Reading the interface of a nanobody against a DUF1491 family protein

The surface this nanobody covers is mostly β-strand, with a hydrophobic patch beside a group of acidic and polar side chains. It belongs to a DUF1491 family protein from Hyphomicrobiales. The structures and binding outcomes here are all computer predictions, with nothing measured.

Target sequence: MRLKSSIFVSALIRKLGNEGAFCCVLNKGAEEAGAIFVCHNKSRDNNDFYGPVSQSLLPEHHQHDRYFELLNTAQSDAEISQCIEKQKRFDPDIWVVEIETSASLTDINIISHEE

Starting nanobody: QVQLVESGGGLVQPGGSLRLSCAASGFTLIRYGMGWFRQDPGKEREFVAALRGILGRTAYADSVKGRFTISRDNAKNTLYLQMNNPKPEDTAVYYCARYDLGYGYYSRDAYDYWGQGTQVTVSS

The two are predicted to dock like this:
């Protein structure tokens, strides 16, 4: 059983904030199970956008963890805003978390597709 | 101790301009998100504008977009709201607030410290 979306977001923001990143919730989603998207603001006009990986696509022993995949990279500030609005039109109950840091995102599990 | 003091409110004619200031003490303004809210009597505080992060990203309520500008002067530790082309519906008490992590910047619940407010009246 996963943490509620609200609890996951709150814990992530607190941890990253303690590590020196500026964090903001751009859109508050459904408390228990709202999909979570992450905007990584690396610098001005250099943004990465991550979305959730479905639990059904994870190995059984990882199904309780939340995993993310890179959806868009090297987005301008305008482009990342468009990405967010597109997702919100599809599902208005999503969480969108903004993280401003030049450091790598080590506090979320990111799946890469090397095959 | 954290303190926010708004100033610059007053009477303004439609189409004119007014600049509100929010002097911050007890913390370094650039390290936080900041917002402006406004309130009509008997209503809840309404989001106006926010400025956040070292990059200084901004957001505006649709009702003020293109007319109001949020900015800051880090040397003076002061937040500003430039109000151009105000309309009678912009009449309200304007509050400056400091963003706390964990909520959307448009929600009053995301802000942990508030100023006392400054009245803006737009004559008809």
């Amino acid at each position: 059983m996963r943490l509620k979306s609200s609890i996951f977001v709150s814990a992530l923001i607190r941890k990253l904030g303690n590590e020196g990143a500026f964090c903001c919730v751009l859109n508050k989603g459904a408390e228990e199970a709202g999909a979570i998207f992450v905007c990584h603001n690396k610098s001005r006009d250099n943004n990465d956008f991550y979305g959730p990986v479905s639990q059904s696509l994870l190995p059984e022993h990882h199904q309780h963890d939340r995993y993310f995949e890179l959806l868009n990279t090297a987005q301008s500030d305008a482009e990342i805003s468009q990405c967010i609005e597109k997702q919100k039109r599809f599902d208005p109950d999503i969480w969108v978390v903004e993280i401003e840091t030049s450091a790598s995102l080590t506090d979320i599990n990111i799946i890469s597709h090397e095959e | 101790q954290v303190q926010l003091v708004e100033s610059g409110g007053g009477l303004v004619q439609p189409g004119g301009s007014l600049r509100l200031s929010c002097a911050a003490s007890g913390f370094t303004l650039i390290r936080y998100g900041m917002g402006w809210f406004r309130q009509d009597p008997g209503k809840e505080r309404e989001f106006v504008a926010a400025l956040r992060g070292i990059l200084g990203r901004t957001a505006y309520a649709d009702s003020v977009k293109g007319r109001f500008t949020i900015s800051r002067d880090n040397a003076k530790n002061t937040l500003y709201l430039q109000m151009n082309n105000p309309k009678p519906e912009d009449t309200a008490v304007y509050y400056c607030a400091r963003y706390d992590l964990g909520y959307g910047y448009y929600s009053r619940d995301a802000y942990d410290y508030w100023g006392q407010g400054t009245q803006v009246t737009v004559s008809s």

Numbering runs sequentially along each chain rather than by an antibody scheme, and residues belong to the binder unless marked as the target's.

The starting design is the first reference, the running best on which each variant is built and against which it is judged. In CDR2, R52 lies against target F22 and C24 and pairs with target E98, while R57 pairs with target D77. The backbones of I54 and L55 hydrogen-bond to target E100. In CDR3, Y99, L101 and Y105 cover target I13, F22, C23, C24 and L26.

Y106→E, in CDR3, is disfavored by the calculation. The tyrosine only grazes target L26, N27 and K28, and the variant cannot be placed reliably on the target. A charge may sit poorly beside target L26, but such light contacts do not settle the cause.

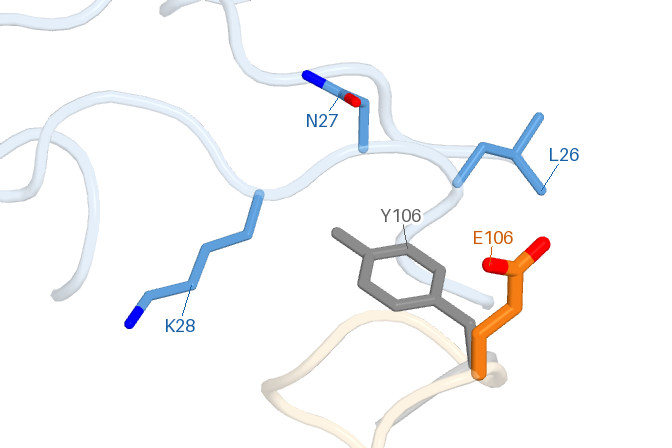
Y106→E beside target L26, N27 and K28, with the old side chain gray, the new one orange and target residues blue. These views use one predicted model apiece and draw its polar contacts as dashes; only those that persist from model to model count as bonds in the text.

L55→F/R57→G/Y103→G/G104→P has a strongly negative predicted effect. It removes the arginine that pairs with target D77, enlarges the side chain against target S43 and E100, and changes the backbone freedom of CDR3. No dependable pose emerges, and the blame cannot be divided.

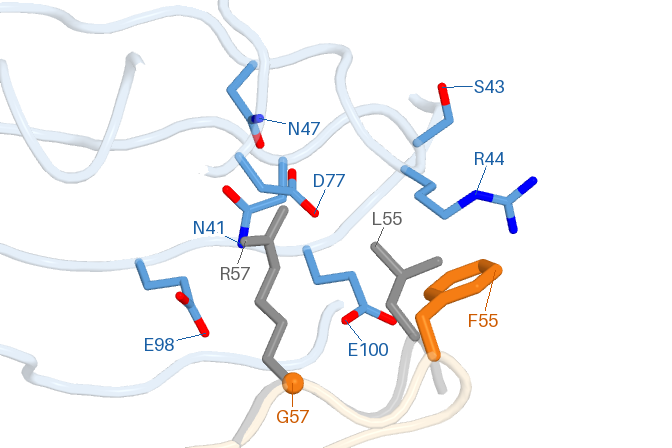
L55→F and R57→G laid onto the earlier pose, near target N41, S43, D77 and E100.

R57→L alone is strongly disfavored. Arginine rests on target N41, hydrogen-bonds to target N47 and forms a salt bridge with target D77. Leucine can make neither polar interaction, which probably explains why the variant finds no convincing placement.

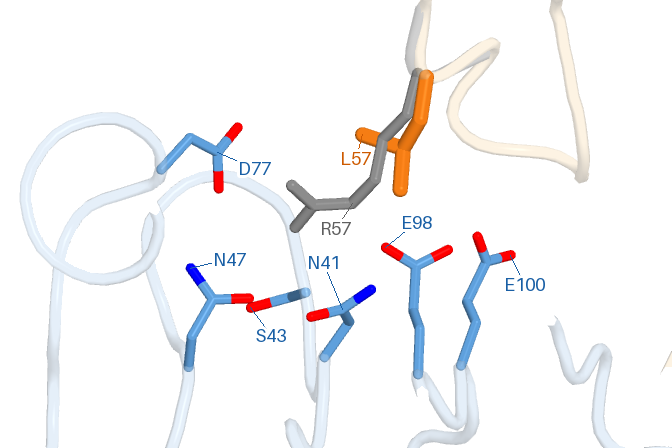
R57→L laid onto the earlier pose, with target N41, N47, D77 and E98.

For G53→E, in CDR2, the predicted effect is large and negative. The glycine sits at the edge of target F22 and E100. The new pose is uncertain, but glutamate plausibly crowds this spot and repels target E100.

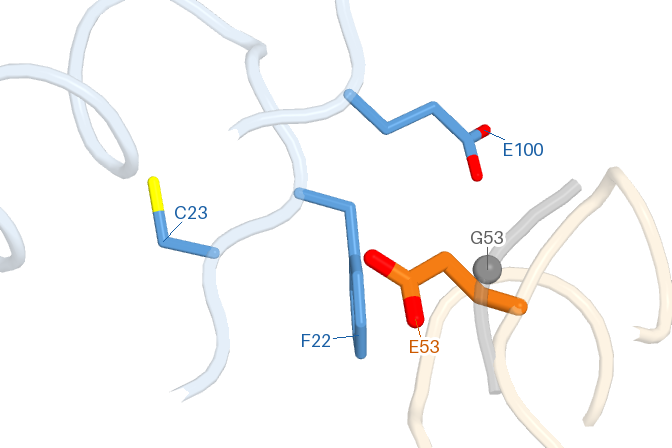
G53→E laid onto the earlier pose, beside target F22, C23 and E100.

The calculation strongly disfavors G33→A/L55→R/R57→G/G104→D. G33 in CDR1 and G104 only brush target F22 and V25 respectively, whereas L55 and R57 make substantial contacts. An arginine at 55 does not rescue this combination, which has no trustworthy pose.

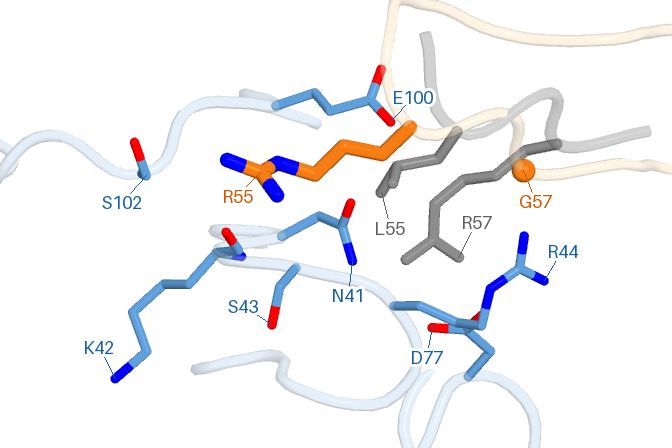
L55→R and R57→G with target N41, S43, R44, D77 and E100.

Y32→W/R52→W/G53→H/R57→S also has a strongly negative predicted effect. Both arginines that pair with target E98 and D77 are gone, and larger rings arrive near target F22. Lost charge pairing and crowding are both reasonable suspects, though the model gives no firm geometry to check.

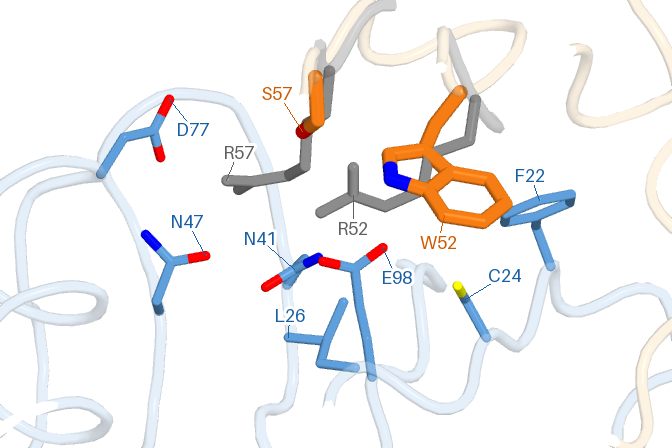
R52→W and R57→S laid onto the earlier pose, with target F22, C24, D77 and E98.

R57→G by itself is disfavored. The contacts with target N41, N47 and D77 depend on the arginine side chain, and placement again becomes unreliable. Glycine costs less than leucine does, perhaps because it puts no greasy group into a polar site.

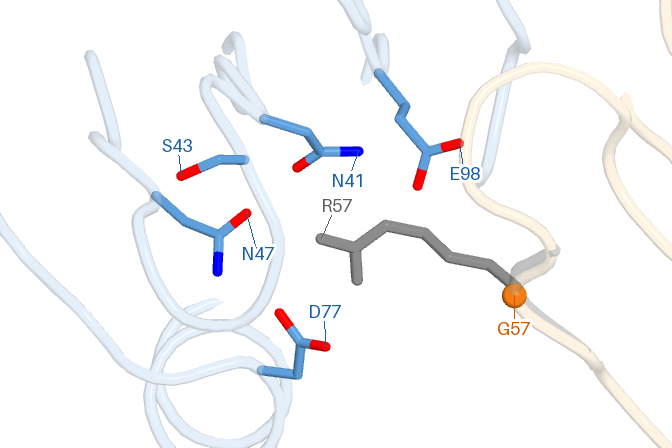
R57→G laid onto the earlier pose, near target N41, N47 and D77.

G102→Y, in CDR3, is favored by the calculation. Where glycine only skims target I13 and V25, tyrosine lies against S10 and I13 on a target helix, probably covering unused surface. L101 shifts from target C23 to C24 and gains a backbone hydrogen bond with target V25, while R57 adds a salt bridge to target E98. This variant becomes the reference.

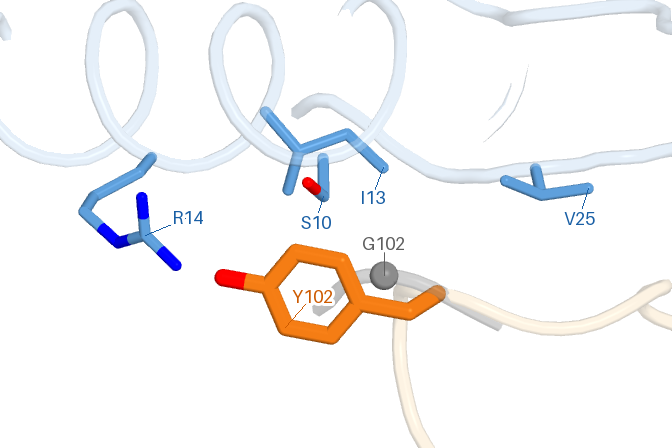
G102→Y with target S10, I13, R14 and V25.

The predicted effect of G104→D is negative. Glycine lies loosely along target V25 through K28, while aspartate holds no lasting contact. Y102 also loses its packing against target I13, and Y105 against target L26, suggesting that the mutation displaces the loop in this background.

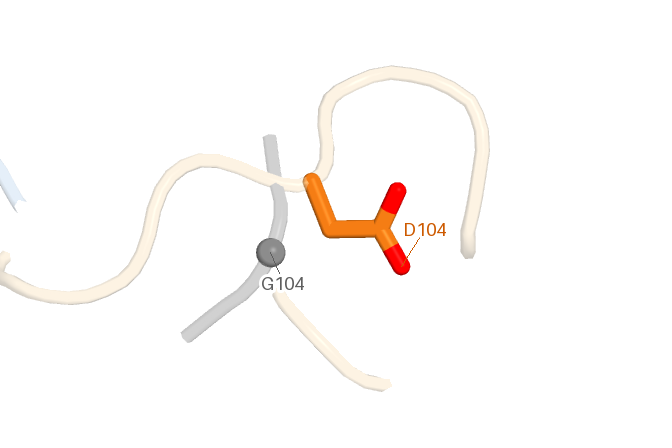
G104→D with the old binder laid onto the new pose and no target residue close enough to draw.

R52→S/G53→Y/I54→K/G104→F is heavily disfavored. Serine cannot reproduce the arginine's contact with target F22 or its salt bridge to target E98, and two glycines near the target become bulky aromatics. Without a credible pose, no single cause stands out.

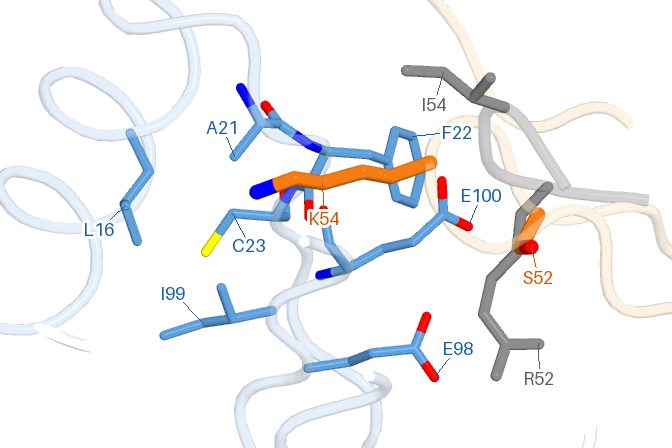
R52→S and I54→K laid onto the earlier pose, with target F22, E98 and E100.

L101→F has a negative predicted effect. In the reference, leucine nestles against target I13, F22 and C24, and its backbone bonds to target V25. The variant's placement is uncertain, but a rigid ring may not fit with the loop arranged this way.

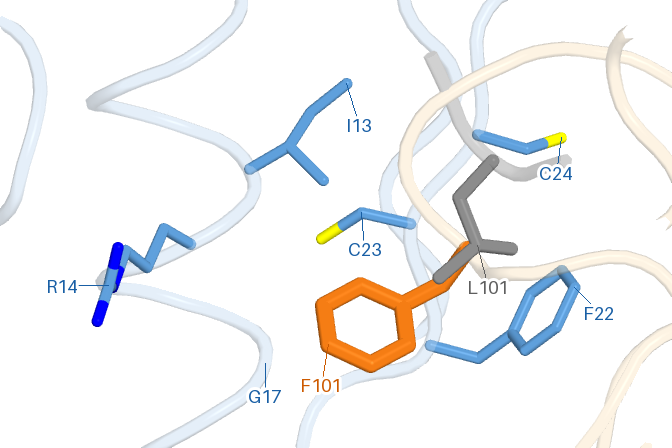
L101→F among target I13, F22, C23 and C24.

The calculation disfavors L55→F. Phenylalanine keeps the leucine's contacts with target S43 and E100, retains the backbone hydrogen bonds and adds packing against target R44. Over in CDR3, however, Y105 loses its backbone bond to target V25, which may outweigh the local gain.

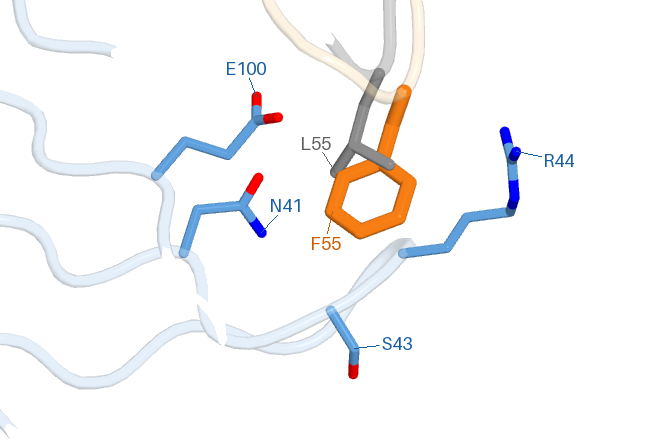
L55→F beside target N41, S43, R44 and E100.

For I54→T/L55→F/Y103→G/G104→D, the predicted effect is positive. T54 keeps the backbone bond to target E100 and adds one through its hydroxyl. F55 spreads over target N41, S43, R44 and E100, though without the leucine's backbone bonds. Position 103 gives up its packing against target K28, and D104 now lies against that lysine and hydrogen-bonds to its backbone. Meanwhile, L101 loses its hold on target F22, C24 and V25.

Two of these mutations are disfavored singly, so context matters. G103 may free the loop to position D104, but no variant isolates that. All four carry forward in the new reference.

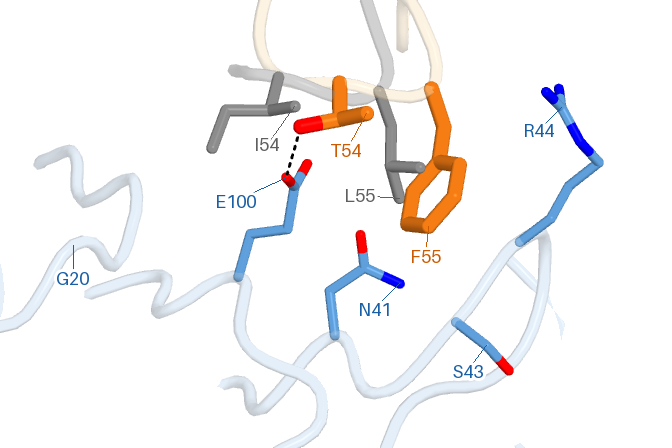
I54→T and L55→F with target N41, S43, R44 and E100.

L101→F, made on this reference, is strongly favored. Leucine here has only glancing contact with target I13, C23, C24 and V25, whereas phenylalanine settles against target F22. The mutation that is disfavored when it replaces a well-seated leucine now seems to fill a gap left by the rearranged loop. F101 joins the reference.

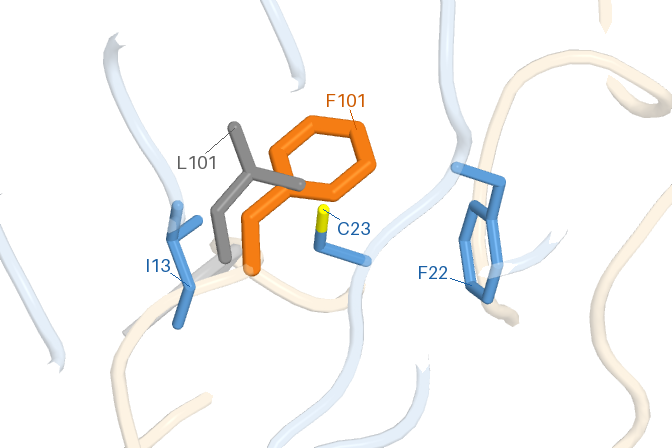
L101→F with target I13, F22 and C23.

Y32→W/R57→K/Y99→W/F101→Y has a large negative predicted effect. K57 keeps the salt bridges to target D77 and E98 but loses target N41. W99 still touches target C24 but lacks the tyrosine's hydrogen bond to the backbone of target V25, and W32 makes no stable contact. Y101 stays on target F22 and gains a backbone bond to target V25, while Y102 leaves target S10 and I13 for V25. These losses may add up, although each swap looks conservative.

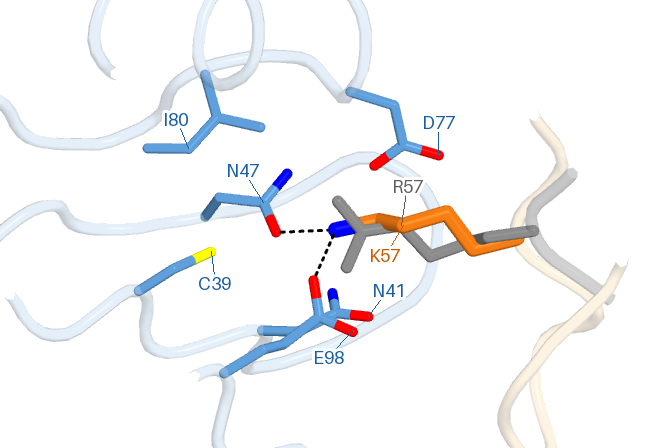
R57→K with target N41, N47, D77 and E98.

Y106→H is disfavored by the calculation. Tyrosine by now rests on target L26, which the smaller, more polar histidine hardly reaches. New packing of R52 against target L26 and D104 against target N27 does not compensate. Together with the glutamate result, this suggests that a large aromatic ring suits position 106.

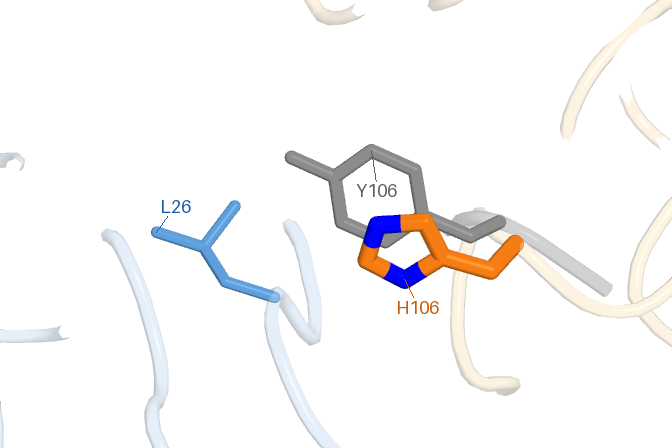
Y106→H next to target L26.

The best design overall is I54→T/L55→F/L101→F/G102→Y/Y103→G/G104→D. It is strongly favored over the start, and its interface is modelled with confidence.

Final nanobody: QVQLVESGGGLVQPGGSLRLSCAASGFTLIRYGMGWFRQDPGKEREFVAALRGTFGRTAYADSVKGRFTISRDNAKNTLYLQMNNPKPEDTAVYYCARYDFYGDYYSRDAYDYWGQGTQVTVSS

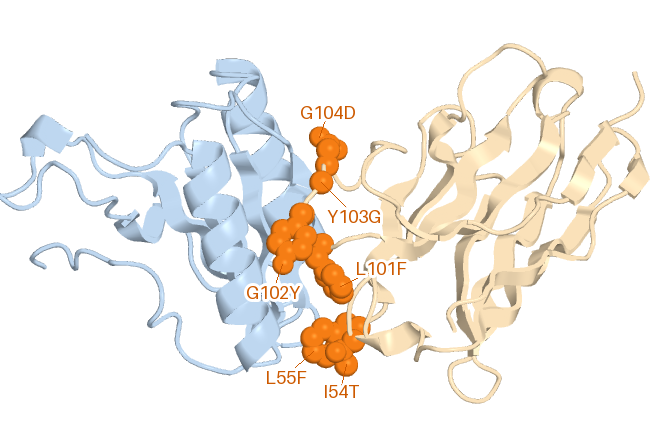
The whole final complex, with the target pale blue, the binder pale orange and side chains that differ from the start as orange spheres.

Against this target, the predictions favor a CDR2 that complements the acidic patch. That means arginine at 57 for target N41, N47, D77 and E98, and probably arginine at 52 for target F22 and E98, although R52 is never changed alone. The favored combination also has a small hydrogen-bond donor at 54 for target E100 and an aromatic ring at 55.

In CDR3 they favor aromatics over the hydrophobic patch: F101 on target F22, Y102 on the helix at target S10 and I13, and Y106 on target L26. Y99 and Y105 cover target C24 and bond to the backbone of target V25, while D104 engages target K28.

They disfavor leucine or glycine at 57, glutamate in place of G53, and glutamate or histidine at 106. F55, F101 and D104 are each disfavored alone in the earlier background and favored only in designs that also carry T54 and G103, so they are best treated as parts of a set.